Minibinder mutations against ethanolamine utilization protein EutN

Target, bacterial EutN: MILAKVLGPVVATAKHPSFIGRTIYVVQPVDSQKKPTGKSFLALDNVQARKEDLVLVLREGNGCRQILKDDLAPVNALITGIVDQVD

Starting binder: SKLPELKKAILEAFAQMVAILSETDENGGDEDTQEELQSLAQKLKEALSTATDAEELKKKLTDLASDFDDDNELIADFFALALAEIEGFLEG

Structure prediction before any mutation:
Amino acid sequence: MILAKVLGPVVATAKHPSFIGRTIYVVQPVDSQKKPTGKSFLALDNVQARKEDLVLVLREGNGCRQILKDDLAPVNALITGIVDQVD
Amino acid sequence: SKLPELKKAILEAFAQMVAILSETDENGGDEDTQEELQSLAQKLKEALSTATDAEELKKKLTDLASDFDDDNELIADFFALALAEIEGFLEG
Repeated sequence: MILAKVLGPVVATAKHPSFIGRTIYVVQPVDSQKKPTGKSFLALDNVQARKEDLVLVLREGNGCRQILKDDLAPVNALITGIVDQVD
Repeated sequence: SKLPELKKAILEAFAQMVAILSETDENGGDEDTQEELQSLAQKLKEALSTATDAEELKKKLTDLASDFDDDNELIADFFALALAEIEGFLEG
């Protein structure tokens, strides 16, 4: 799992089953001091996270390349927790 | 259900991503992504304006994605999302 900051939501209007009832967020990897450690990506919310939250994200291996080659599963990152007490 | 509504949904998702990164233009990590999104914006608009049906739009976006298939995960994720929206349109 990696630590990331929630930057904001992307509202999808598609009826894809994996998106129904879920928010897609742009998230950016950060260190414990909230400094960027990598490029932003999309993650599916599972914990009712909000903009500016510090979150734990589960990613499948090389998720970006899998998403490009597999049109059926466009988001391979899941927000699994909100971190309340990191400085 | 109509092609113009599909095109609008794809363009709105793209615009939301651009706005999010512009709002958070802080201390790095995404500068190359912002430049790539600027380059993509014009090409995406052209593909949306010239496609006459959803199958053509799918082909145009698939071809366009190969031009950006290098090392930008957010752009890859956008194309995957857009292509999934088109597939949902074609199936439903």

The site on EutN includes strand residues L7, V26, F41 and L42, the V10–H16 loop, helical P17 and F19, and loop residues K39, S40, R59 and P74. The binder meets it mainly through helices 1 and 4. All structures and binding changes here are computed, not measured. Mutations are always in the binder, and each design is compared with the parent sequence, the best one so far.

Design 1. Q16I/A84S: predicted to be a worse binder. In helix 1, isoleucine still touches target V10 but cannot make glutamine's hydrogen bond to the V11 backbone, a plausible cost. In helix 4, S84 leaves target P74 for H16 and F19.

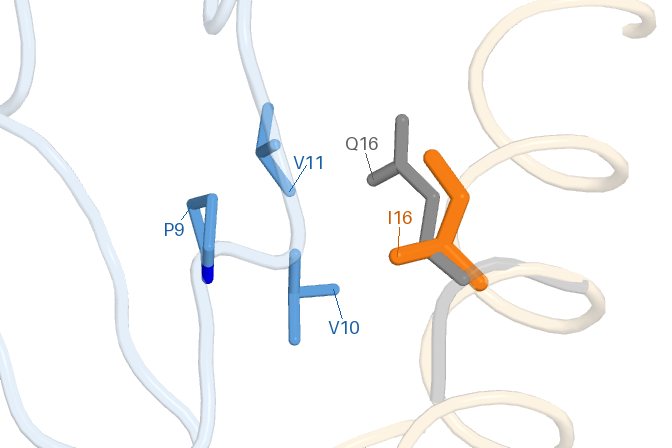
Q16I beside target P9, V10 and V11, with the old side chain gray, the new one orange and target residues blue. The close-ups each come from a single predicted structure, whose polar contacts are dashed; the text goes by what most predictions agree on, which may be fewer bonds.

Design 2. Predicted affinity following T33Y/L74F is much lower. Binder L74, in helix 4, packs against target V26, F41 and L42, whereas phenylalanine only grazes S40, suggesting that the rigid ring fits poorly. Position 33, in helix 2, hardly reaches target K39 with either side chain.

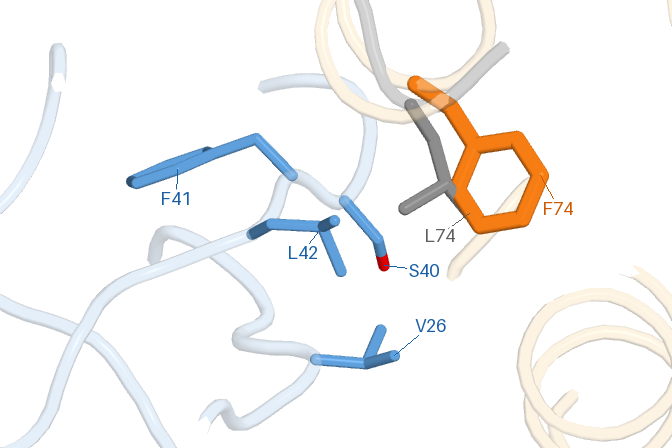
L74F with target V26, S40, F41 and L42.

Design 3. For the L74M/D77W variant, modelled binding deteriorates sharply. No reliable pose emerges, so the new contacts are unknown. Binder D77, in helix 4, hydrogen-bonds to the target L42 backbone, and bulky tryptophan may be unable to take its place.

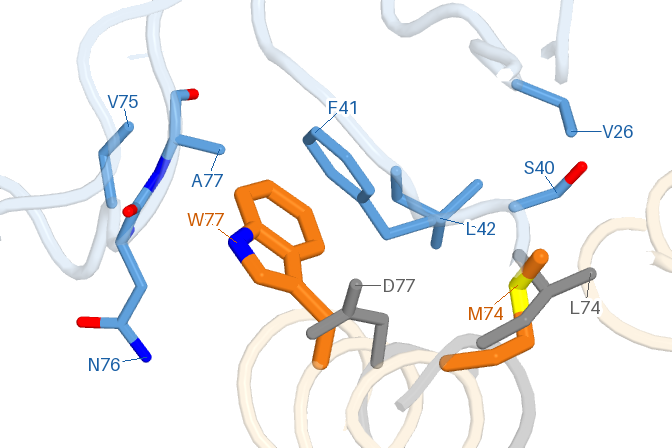
L74M/D77W with target V26, S40–L42 and V75–A77.

Design 4. E73F/G88Y: predicted to be a better binder. In helix 4, F73 packs against target R59 where glutamate formed a salt bridge, and binder D77 now pairs with that arginine. Y88 adds contact with target K15, H16 and P17, where glycine had no stable contact. Either mutation could supply the gain, and both enter the parent sequence.

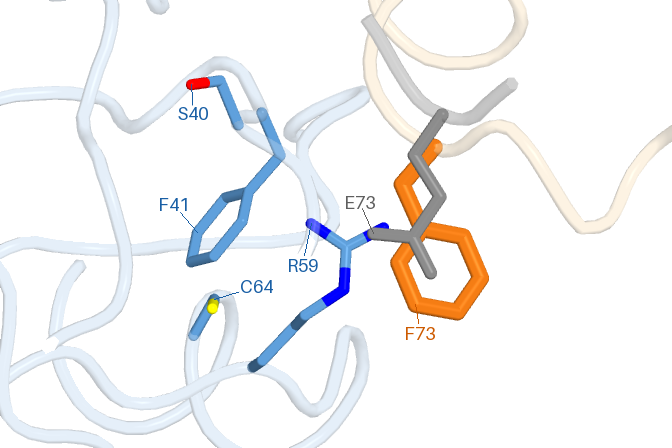
E73F with target S40, F41, R59 and C64.

Design 5. Computed affinity following L81A/Y88F is essentially unchanged. In helix 4, A81 keeps leucine's contact with target F19 but loses I24. F88 covers the same target K15–P17 stretch as tyrosine, so the hydroxyl appears dispensable.

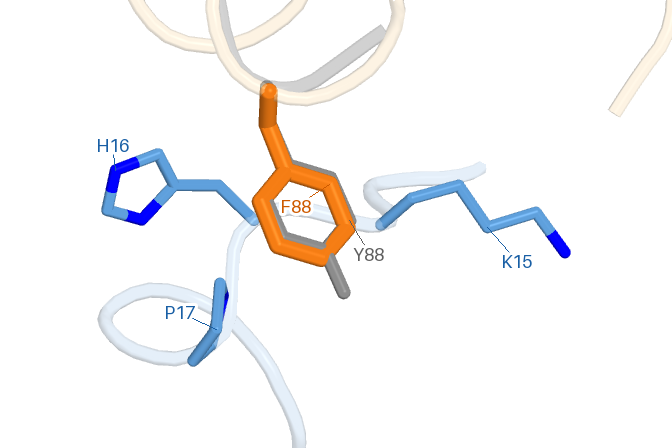
Y88F with target K15, H16 and P17.

Design 6. For the I20V/E85F variant, predicted binding holds about steady. The shorter V20, in helix 1, retains target L7, G8 and V26 but loses P9. In helix 4, F85 gives up glutamate's hydrogen bonds to the target K15 and H16 backbone, perhaps compensating through new packing on A12 and F19.

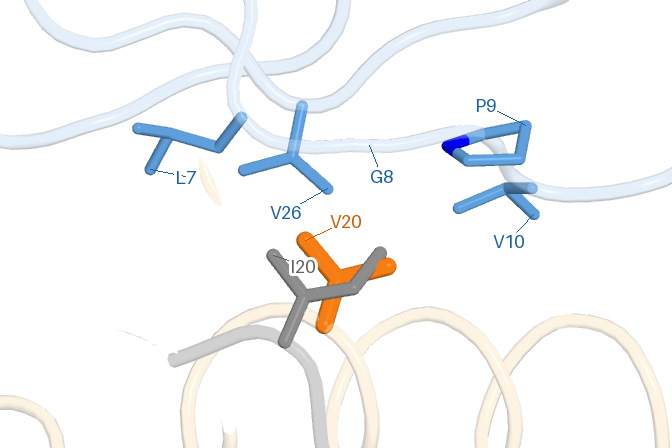
I20V with target L7–V10 and V26.

Design 7. N27G/L74K: expected to be a worse binder. K74 hydrogen-bonds to target S40 instead of packing on F41 and L42, and the salt bridge from binder D77 to target R59 disappears. A charge probably suits this nonpolar patch poorly. Position 27, in helix 1, only brushes target Q28 before and after.

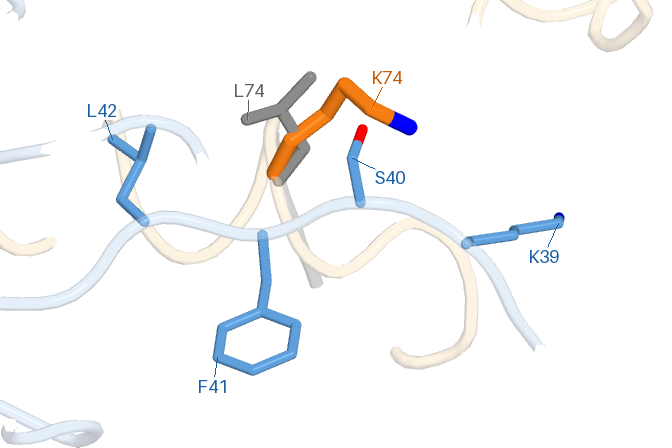
L74K with target K39–L42.

Design 8. Modelled affinity following D71S/L74E falls steeply. Loop residue S71 gains a backbone hydrogen bond to target K39, but E74 merely skims K39–L42. As with lysine, the loss of leucine's hydrophobic packing is the likely cost.

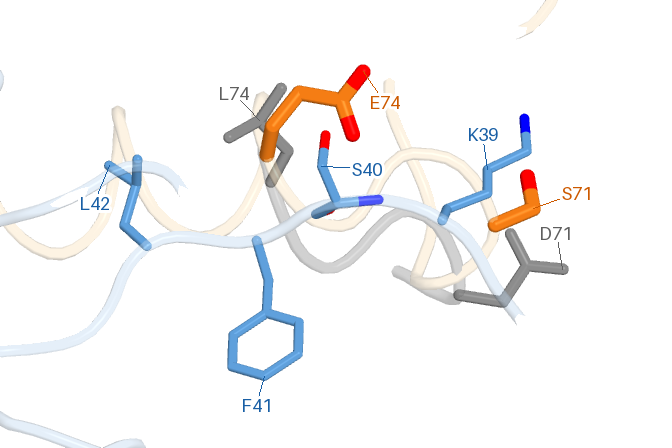
D71S/L74E with target K39–L42.

Design 9. For the F78R/Y88F variant, predicted binding weakens greatly. F88 keeps its contacts and was tolerated in design 5, which points to F78R in helix 4. Phenylalanine there scarcely touches target L42, while arginine hydrogen-bonds to the V11 backbone. Binder E85 also loses its bonds to the target K15 and H16 backbone, so arginine may disturb how the helix sits.

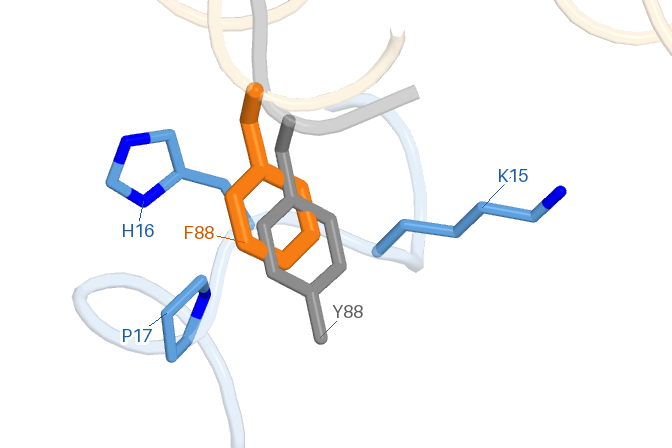
Y88F beside target K15, H16 and P17.

Design 10. A13M/E85D: computed to be a worse binder. M13, in helix 1, packs on target V10, which alanine hardly reaches. D85 retains only target A14, losing the packing and backbone hydrogen bonds at K15 and H16. Aspartate keeps the charge but is probably too short.

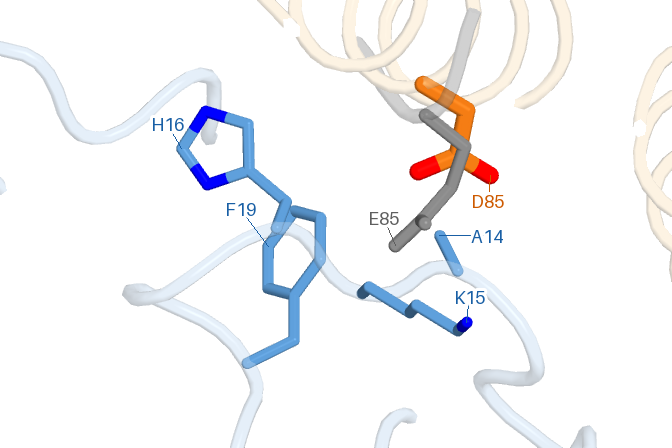
E85D with target A14, K15, H16 and F19.

Design 11. Predicted affinity following L74F/E85S is far lower. F74 again fails to settle against target F41 and L42, and the small S85 makes no lasting contact. The salt bridge from binder D77 to target R59 also goes, as does Y88's packing on target H16. Both mutations may contribute.

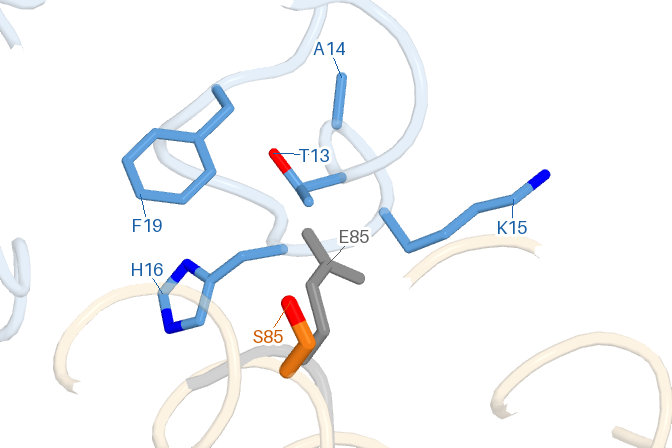
E85S with target T13–H16 and F19.

Design 12. For the Q16N/L74M variant, modelled binding stays about the same. N16 hydrogen-bonds to the backbone of target V10 instead of V11. Flexible, nonpolar M74 keeps target F41 and L42 and adds V26 and S40. Its tolerance here suggests that D77W was the main problem in design 3.

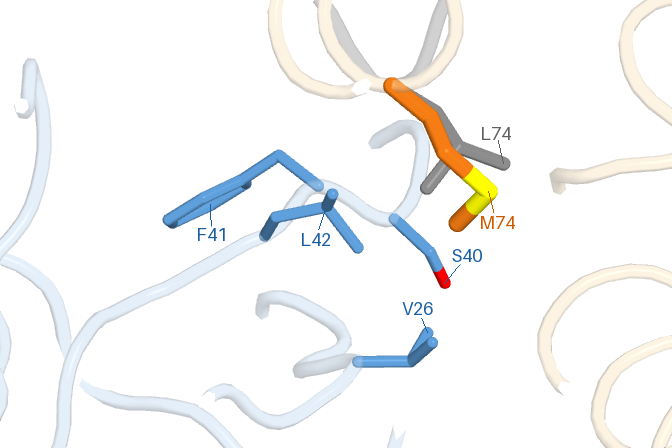
L74M with target V26, S40, F41 and L42.

Design 13. E85H/Y88I: predicted to be a worse binder. H85 keeps the hydrogen bonds to the target K15 and H16 backbone, adds another at T13 and reaches F19. I88 keeps target H16 and P17 but loses K15. These contacts do not readily explain the decline.

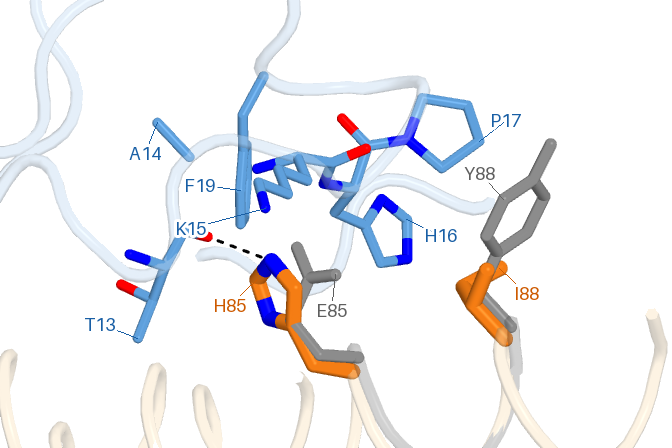
E85H/Y88I with target T13–P17 and F19.

Design 14. Computed affinity following F73L/Y88A changes little. L73 packs on target F41 as well as R59, while A88 retains only H16. Binder loop residue D30 gains hydrogen bonds to target Q28 and S40, which may offset the lost packing. Neither aromatic ring appears indispensable.

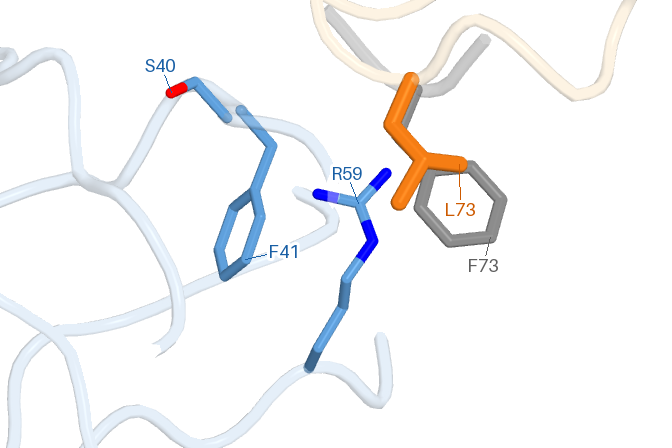
F73L with target S40, F41 and R59.

Design 15. For the D30E/F73Q variant, predicted binding remains much as it is. The longer E30 keeps target K39 and adds hydrogen bonds to Q28 and S40. Q73 packs on target F41 instead of R59. A neutral polar residue thus seems acceptable at 73, at least alongside E30.

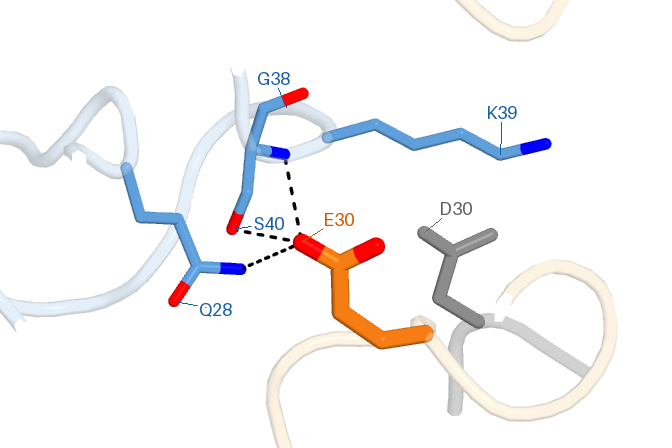
D30E with target Q28, G38, K39 and S40.

Design 16. Q16S/A80R: predicted to be a better binder. S16 preserves the hydrogen bond to the target V11 backbone and packs on V11 rather than V10. In helix 4, R80 reaches target P74, where alanine had no consistent contact, plausibly using the nonpolar part of its long side chain. Their contributions cannot be separated, and both join the parent sequence.

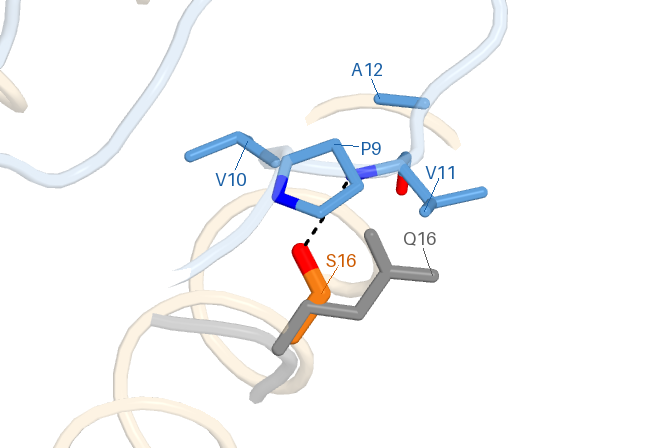
Q16S with target P9–A12.

Design 17. Modelled affinity following I20T/D30N is about the same. T20, branched like isoleucine, keeps target L7, G8 and V26 and replaces packing on P9 with a hydrogen bond to its backbone. N30 loosens from target K39 at no evident net cost.

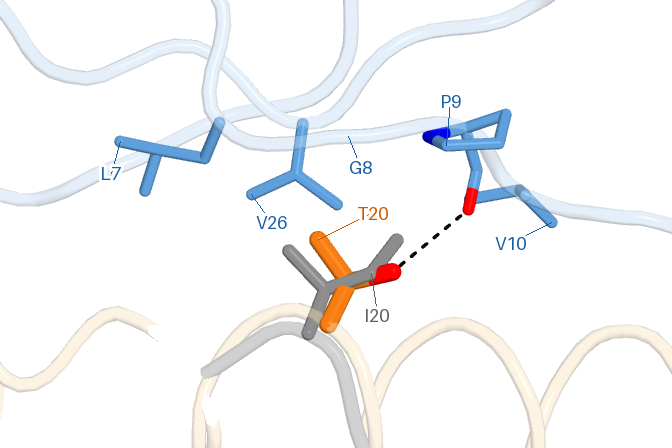
I20T with target L7–V10 and V26.

Design 18. For the A9L/Y88W variant, predicted binding shows no clear change. L9, in helix 1, packs on target T13 and A14, where alanine only grazes T13. W88 covers the same target K15–P17 stretch as tyrosine, while binder L81 loses target F19. The extra bulk brings no apparent benefit.

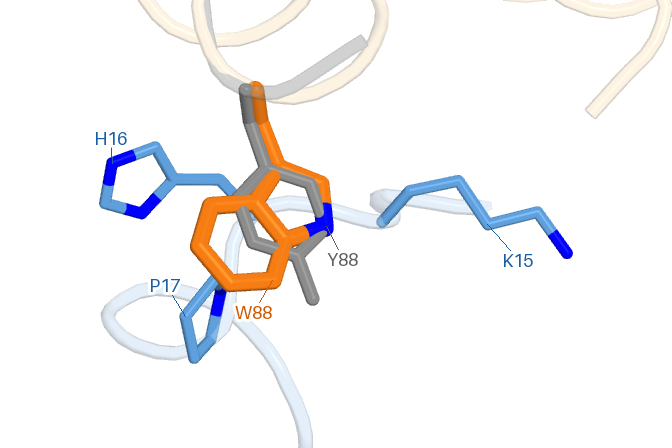
Y88W with target K15, H16 and P17.

The best sequence overall is design 16, carrying Q16S/E73F/A80R/G88Y. It has a confidently modelled interface and is predicted to bind far better than the starting binder.

Final binder: SKLPELKKAILEAFASMVAILSETDENGGDEDTQEELQSLAQKLKEALSTATDAEELKKKLTDLASDFDDDNFLIADFFRLALAEIEYFLEG

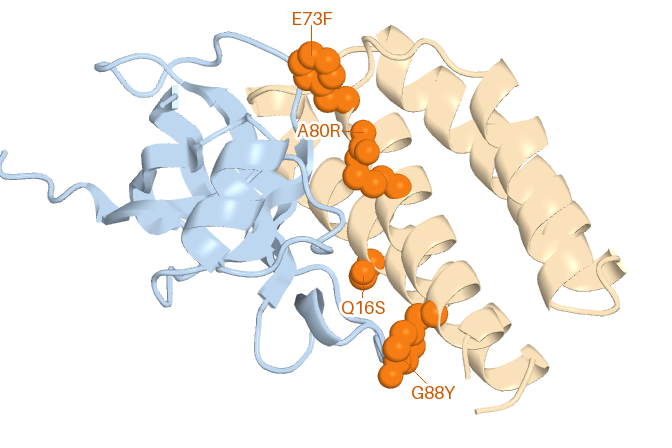
The whole final complex, with the target pale blue, the binder pale orange and side chains that differ from the start as orange spheres.

The predictions favor an interface carried by helix 4, with leucine or methionine at binder position 74 against target F41 and L42. Beside it, they favor keeping D77, which bonds to the target L42 backbone and R59, and an uncharged residue at 73. Further along, the best design places R80 on target P74, L81 on F19 and I24, and Y88 on K15–P17, though 81 and 88 tolerate other sizes. Position 85 appears to need enough reach to meet target K15 and H16, as glutamate and phenylalanine have, but reach alone is no guarantee.

On helix 1, the predictions favor a polar residue at 16 that can hydrogen-bond to the target V10–V11 backbone, and isoleucine, valine or threonine at 20 against target L7, G8 and V26. They disfavor charge or phenylalanine at 74, tryptophan at 77, arginine at 78, short side chains at 85, and the Q16I/A84S and E85H/Y88I pairs. Because every design changes two residues, these single-position preferences remain inferences.